The target is RNA polymerase subunit sigma-24 from Verrucomicrobiota, possibly a single domain of it.

Target sequence: MDSPDTETLFVAELTKAQTKMRIYLAKLLANSPSTDDVLQECNKVLWVKRDDWDPETIFLKWAYRVCFFQVKAYFRNQSREKLVFNDELLEIMGREEPDLATPKEREVAMNQCLQKLDVHERSLLLERYQGELSVDQIAKREGIPANTLSQKFLRLRHQLLICIQSNLQTI

Starting binder sequence: MLTEKELRKIKKKARKESKKTGKSPVEVASELAEKAGYEEAAEYFKRAAEEGLTDLAGVALMVFLDYVP

Folding the sequences together gives this model.
């Protein structure tokens, strides 16, 4: 068969992967404004290496591997690796691909990770996301600035994501 | 992209419609997310419903963690 049919399949797979690749990159880059730039670099690498893709394998798994290496390159160039993440933590985070685990497996991991949180922090987080109160309402009750509470929730979200990804590696 | 406010609206509406129709609130959340154009969140809700998960609060927390920037 000629190569145009293979390139058409590749383009279709790459197009379908864009949203998931962006979500994966945003997690690894902590929602950096550079996420779209890194995504474009990933697209260029995937295109250049398109003949290396085995159509019998899951495209998204290969795409995530490219994305992971591009995140490592990004941090190396920005010197952020020395200031934000060590290589071991980034390797662990990059191996966890959220779409490969089932929702039931993820719920088990999430519940395990919630139990590891400080009791007060767990209660605040569950009240925020499972109750009806806004950040402003919870902050007023707790007697702390709303911005301080919002930063706490951001930190807890990242802590949960890392814990969930780690637990899914052991399941 | 799905916002926290839109996710809260989906949860609230899904609970209300679930009580009216008897459908799983997770299944209703999938339909609402799809209607609003949040395809990845809708697919996650759909997969969760297919696996028999009925805890909308728990499933929605996973959607928040994965799909809300």
């Amino acid at each position: 068969m000629d190569s145009p049919d293979t390139e058409t399949l590749f383009v279709a797979e790459l197009t379908k992967a864009q949203t998931k690749m962006r979500i994966y990159l945003a997690k690894l880059l902590a929602n950096s404004p550079s996420t779209d730039d890194v995504l474009q670099e990933c697209n260029k690498v995937l295109w250049v290496k398109r003949d290396d893709w085995d159509p019998e394998t899951i495209f998204l798994k290969w795409a995530y591997r490219v994305c992971f290496f591009q995140v490592k390159a990004y941090f190396r160039n920005q010197s952020r690796e020395k200031l934000v993440f060590n290589d071991e933590l980034l390797e662990i985070m990059g191996r966890e691909e959220p779409d490969l685990a089932t929702p039931k497996e993820r719920e088990v991991a999430m519940n395990q990770c919630l139990q590891k949180l400080d009791v007060h922090e767990r209660s605040l987080l569950l009240e925020r996301y499972q109750g009806e109160l806004s950040v402003d309402q919870i902050a007023k009750r707790e007697g702390i600035p709303a911005n301080t509470l919002s930063q706490k929730f951001l930190r807890l979200r990242h802590q949960l994501l890392i814990c969930i990804q780690s637990n899914l590696q052991t399941i | 992209m799905l916002t926290e406010k839109e996710l809260r609206k989906i949860k609230k509406k899904a609970r209300k419609e679930s009580k009216k129709t008897g459908k799983s609130p997770v299944e209703v959340a999938s339909e609402l997310a799809e209607k609003a154009g949040y395809e990845e969140a809708a697919e996650y809700f759909k997969r969760a419903a297919e696996e028999g998960l009925t805890d909308l609060a728990g499933v929605a927390l996973m959607v928040f963690l994965d799909y809300v920037p």

All structures and binding outcomes here are computational predictions, and none has been measured.

## Design 1

R47->E, in the binder's third helix, is predicted to be tolerated, and the starting design remains the baseline. Both side chains pack against target P103, and the glutamate adds a salt bridge to target K20 with no evident net benefit.

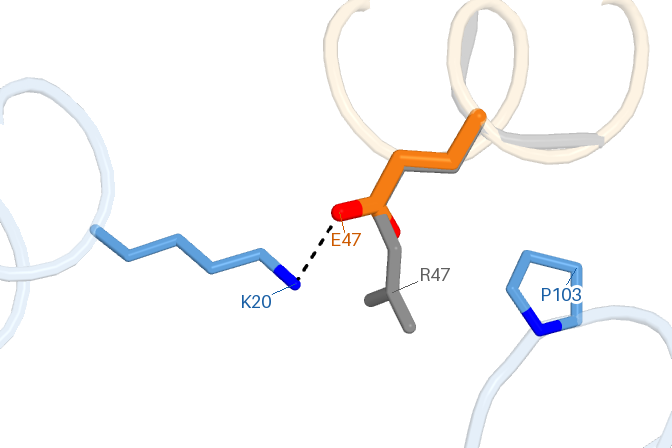
R47->E beside target K20 and P103, with the old binder overlaid on the new pose (old side chain gray, new orange, target residues blue). Only one of the repeated predictions is pictured each time, with dashes for its possible hydrogen bonds; some don't hold up in repeat predictions, and the text doesn't count them.

## Design 2

With R47->N, E51->D and L53->M together, predicted affinity is lower, so the baseline stands. Binder N47 still meets target P103, and M53 keeps the leucine's contacts with target P103, K104 and E107. The shorter D51 retains a hydrogen bond to the target K104 backbone but no longer reaches P103, which may contribute to the loss.

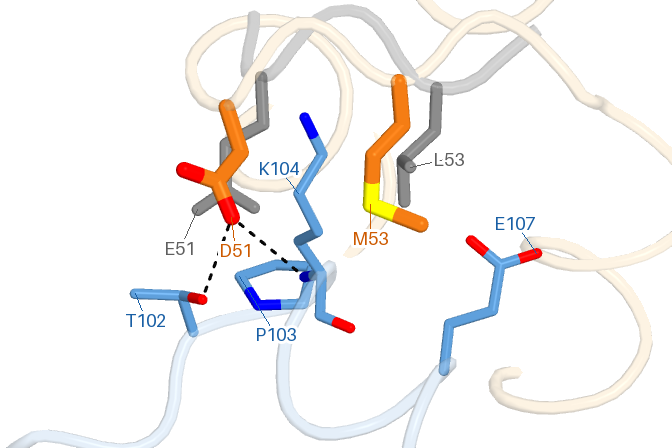
L53->M and E51->D near target P103, K104 and E107.

## Design 3

K11->E, in the first helix, is predicted to be damaging and is dropped. The lysine donates a hydrogen bond to the backbone of target Y129, whereas glutamate hardly reaches that residue. Either the missing bond or the new negative charge could be responsible.

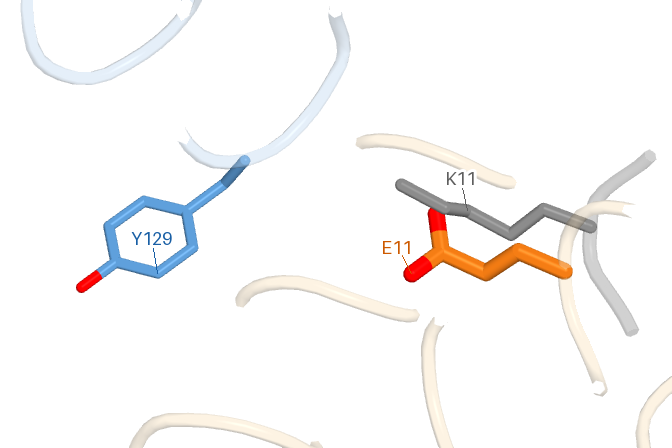
K11->E next to target Y129.

## Design 4

Combining R47->H with D55->L makes predicted affinity much lower, and neither is kept. In the baseline, binder R47 lies against target P103 and loop residue D55 sits near the like-charged target E107. Removing that repulsion might seem helpful, but the variant has no reliable docked model, so contacts cannot explain the result.

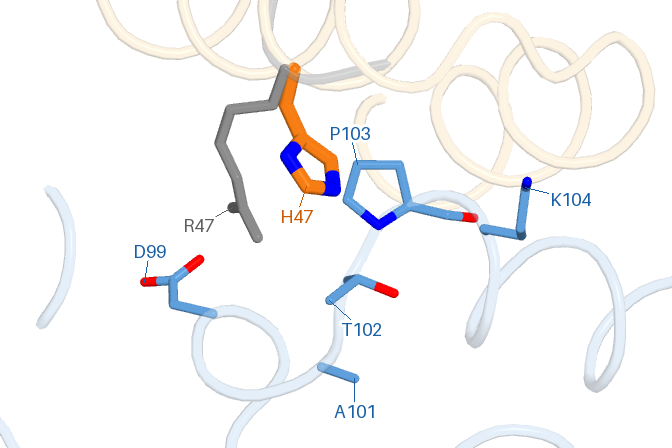
R47->H near target T102, P103 and K104, overlaid on the baseline pose.

## Design 5

R47->W with M62->V leaves predicted affinity about level, and the baseline is unchanged. Tryptophan spreads over target T102 as well as P103. In the fourth helix, the smaller valine holds on to target R106 and M110 but loses I164. These changes may offset each other, or both may matter little.

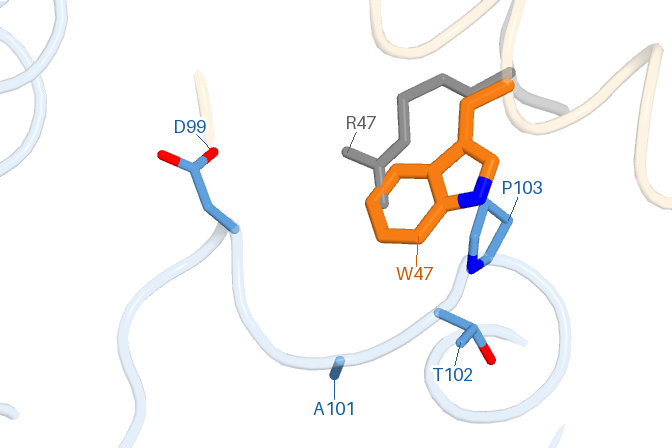
R47->W beside target T102 and P103.

## Design 6

The pair Y44->T and F64->I is predicted to be tolerated but is not adopted. Threonine gives up the tyrosine's packing against target P103 and R106. Isoleucine preserves the phenylalanine's contacts with target Y129 and R157, including a backbone hydrogen bond to R157. Neither aromatic ring appears essential.

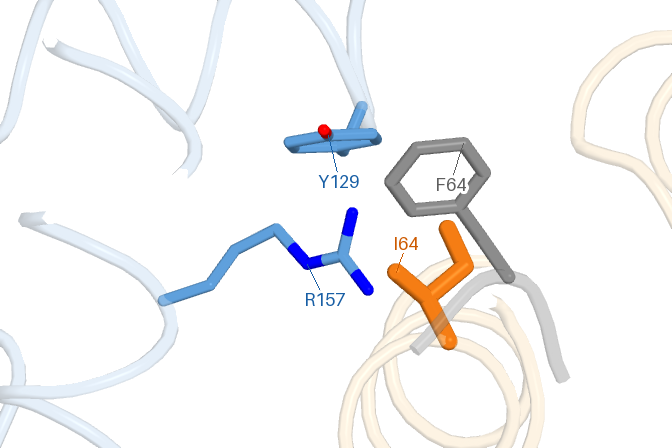
F64->I beside target Y129 and R157.

## Design 7

A48->K, D66->E and Y67->H are together predicted to be severely damaging and are discarded. In the baseline, binder A48 sits against target P103, D66 forms salt bridges with target K27 and R106, and Y67 rests on target I23. Lysine might crowd the alanine's site, but the complex is too uncertain to assign a cause.

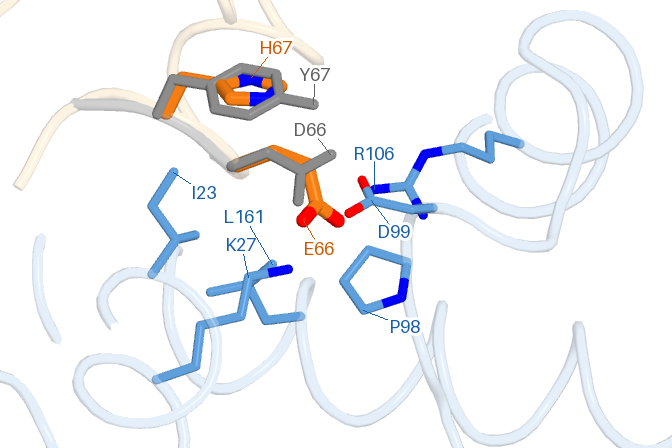
D66->E and Y67->H near target I23, K27 and R106, overlaid on the baseline pose.

## Design 8

For M62->Q plus F64->A, predicted affinity is higher, and this design becomes the baseline. Glutamine keeps the methionine's packing on target R106 and M110, loses I164, and adds a hydrogen bond to the target P103 backbone. Alanine still touches target Y129, and its backbone still bonds to target R157.

Binder E4 also gains a hydrogen bond to target Y129 and a salt bridge to R157. Those appear in design 6 too, without a predicted gain, so they are unlikely to be the whole explanation. The two substitutions share the credit.

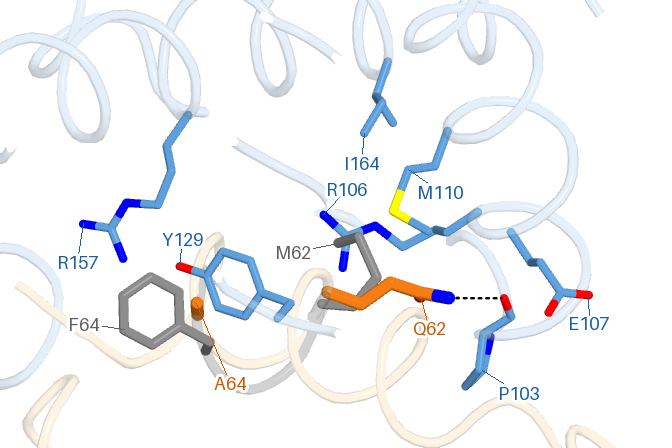
M62->Q and F64->A among target P103, R106, M110, Y129 and R157.

## Design 9

With R15->G, Q62->E and P69->Y, predicted affinity is far lower, and the baseline stays. Glycine removes the arginine's hydrogen bonds to the backbone of target Y129 and Q130, and may also loosen the first helix. Binder E62 forms a salt bridge with target R106 but loses M110 and the bond to P103. The terminal tyrosine does not reproduce the proline's packing on target A26 and K27. Any of these losses could matter.

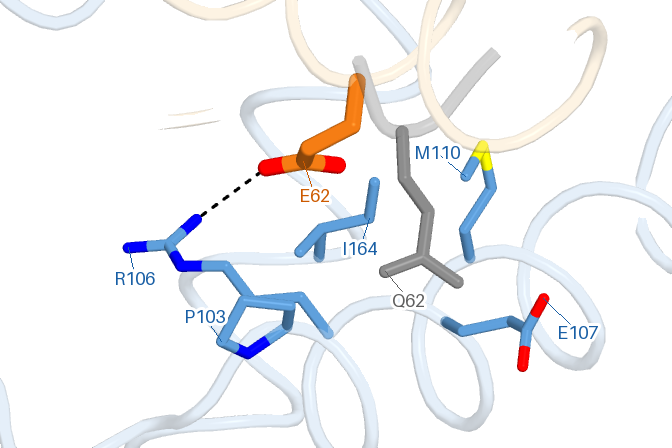
Q62->E near target P103, R106 and M110.

## Design 10

Q62->H alongside Y67->R is predicted to be strongly damaging, so both are set aside. Histidine still packs on target R106 and M110, but bonds to the backbone of R106 instead of P103. Binder R67 trades packing on target I23 for a backbone hydrogen bond to target R157, while binder E4 loses its links to target Y129 and R157. The harm may come from this wider rearrangement.

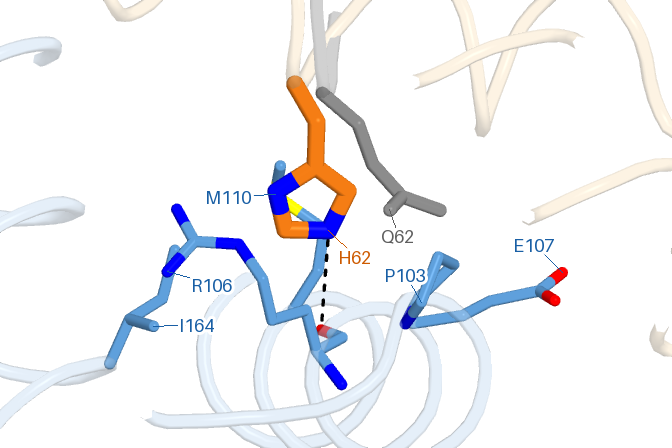
Q62->H near target P103, R106 and M110.

## Design 11

When E51->D is paired with L65->F, predicted affinity is lower and the baseline holds. The leucine lies against target R157 and L161, and phenylalanine extends this to target M110, L125, Y129 and L160. However, binder D51 again loses target P103, and binder E4 loses its bonds to target Y129 and R157. Broader hydrophobic contact does not ensure a better design, although the ring's own effect is not isolated.

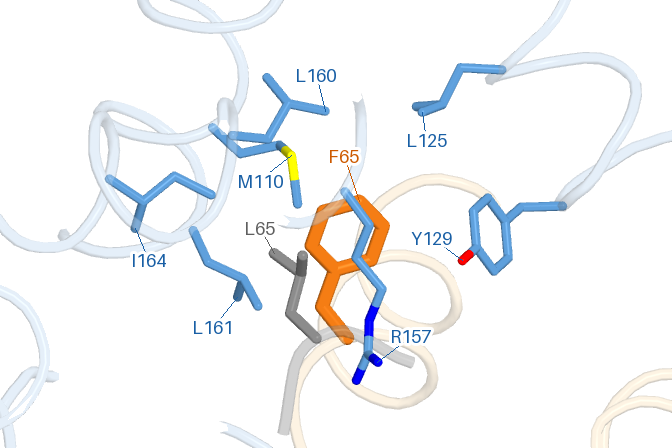
L65->F among target M110, L125, Y129, R157, L160 and L161.

## Design 12

L53->R, D55->R and L61->K give a much lower predicted affinity and are not retained. No dependable pose emerges. In the baseline, binder L53 packs on target P103, K104 and E107, D55 lies near E107, and L61 nestles among target M110, Y129 and L160. Burying a lysine in that largely nonpolar patch is a plausible cost, though all three substitutions add positive charge.

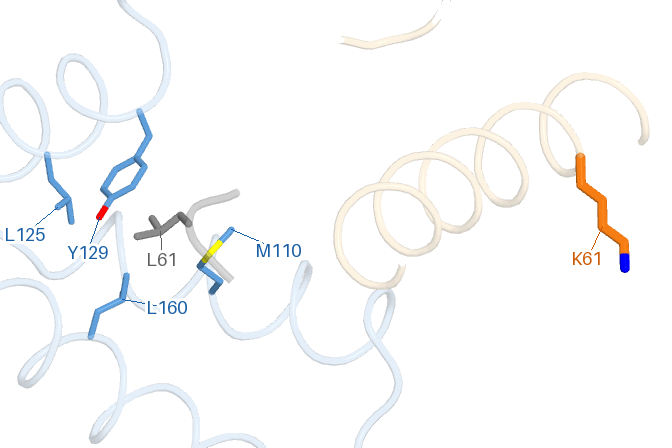
L61->K among target M110, L125, Y129 and L160, overlaid on the baseline pose.

## Design 13

V68->M, near the binder's C terminus, is predicted to be damaging and is left out. The valine's backbone hydrogen bonds to target R157, while methionine only grazes that residue. Since the lost bond involves the main chain, the side chain probably acts by influencing how the tail sits.

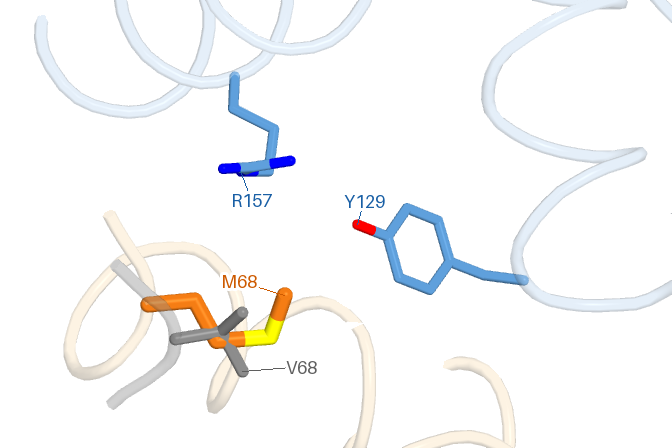
V68->M near target Y129 and R157.

## Design 14

Under Q62->E and Y67->I, predicted affinity is sharply lower, leaving the baseline in place. Glutamate packs on target R106, E107 and M110 and bonds to the backbone of E107 rather than P103. Isoleucine loses the tyrosine's contact with target I23. Placing an acid beside target E107 may be unfavorable. Design 9 also carries E62 and fares poorly, but neither tests it alone.

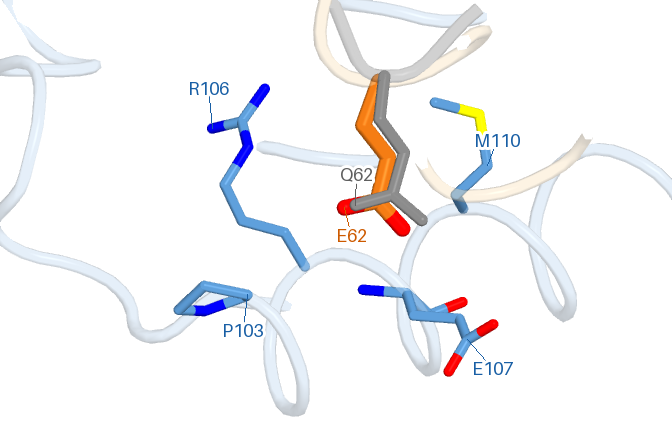
Q62->E near target P103, R106, E107 and M110.

## Design 15

R8->F, in the first helix, is predicted to be advantageous and enters the baseline. The arginine bonds to the backbone of target E132 and touches target S134, but sits close to the positive target R128. Phenylalanine instead packs against R128 and Y129. The gain belongs to this single substitution, probably because it replaces charge repulsion with a ring that can lie against arginine and tyrosine side chains.

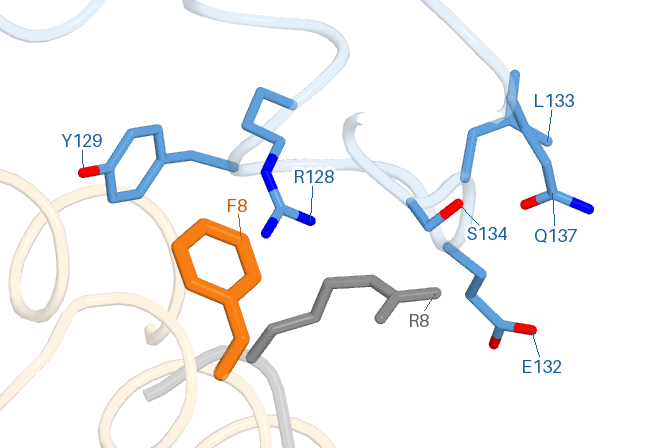
R8->F near target R128, Y129, E132 and S134.

## Design 16

With K11->A, L56->F and G58->K, predicted affinity is higher, and all three are carried forward. In the fourth helix, F56 reaches target Q130, where leucine has no stable contact. Glycine barely meets target M110, whereas K58 packs along target E107 and M110 and hydrogen bonds to N111. Its positive charge may also suit E107. Binder R15 gains contacts with the target Q130 side chain, and binder K19 forms a salt bridge with target E132.

Alanine gives up the bond and packing between binder K11 and target Y129. This hints that the charge was the problem in design 3, although the other substitutions here could be masking a cost.

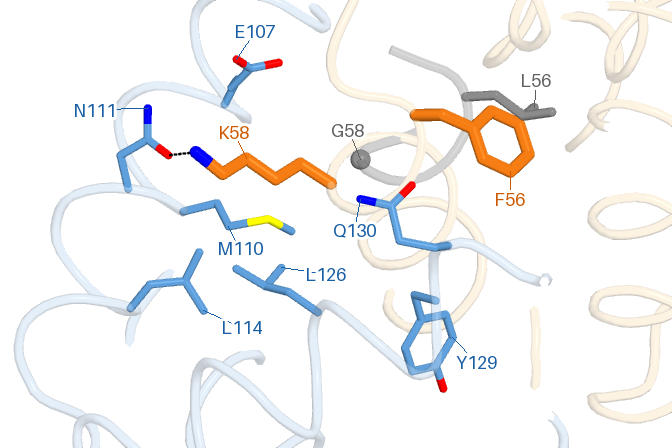
G58->K and L56->F near target E107, M110, N111 and Q130.

## Design 17

The combination of L53->F, F56->Y and L65->K is predicted to be highly damaging and is not kept. Binder F53 and Y56 touch the same target residues as their predecessors. K65, however, leaves target R157 and L160 and lies against L161 and I164. A positive charge on this hydrophobic surface near R157 is the likeliest culprit, though it is not tested alone.

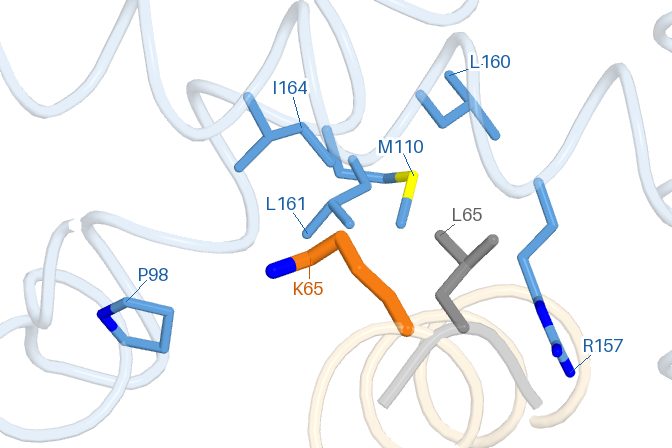
L65->K near target R157, L160, L161 and I164.

## Final design

Design 16 is the best overall, carrying R8->F, K11->A, L56->F, G58->K, M62->Q and F64->A. Its interface is modelled with confidence, and its predicted affinity is far higher than that of the starting design.

Final binder sequence: MLTEKELFKIAKKARKESKKTGKSPVEVASELAEKAGYEEAAEYFKRAAEEGLTDFAKVALQVALDYVP

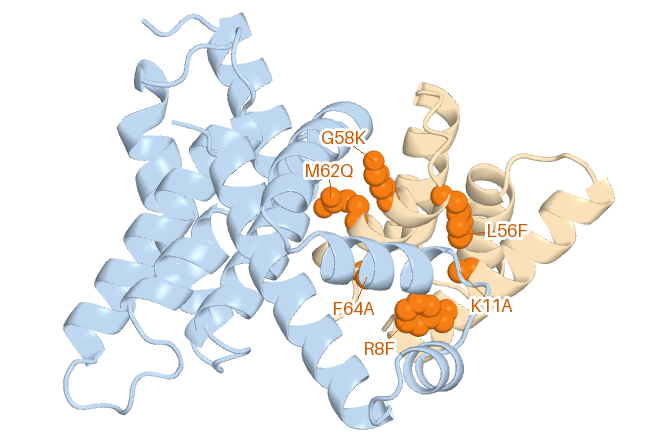
The final complex, with the target pale blue, the binder pale orange and side chains that differ from the start as orange spheres.

## What the target wants

The predictions favor a nonpolar center, with binder L61 against target M110, L125 and Y129, and L65 against target R157, L160 and L161. Beside it, they favor neutral Q62 on target R106 and M110, K58 reaching target E107 and N111, and F56 on target Q130, although these were only introduced in combinations. A small residue suffices at binder position 64, whose backbone, like that of V68, bonds to target R157.

On the first helix, the clearest preference is for phenylalanine over arginine at position 8, facing target R128 and Y129. Binder E4 pairs with target R157, and R15 and K19 complement target E132. Around target P103, the predictions favor keeping binder A48, E51 and L53, while positions 44 and 47 accept some variation.

Acid at binder position 11 and methionine at 68 are each disfavored alone. On the weaker evidence of combined substitutions, the predictions also argue against lysine at 61 or 65, glutamate or histidine at 62, aspartate at 51, and replacing Y67.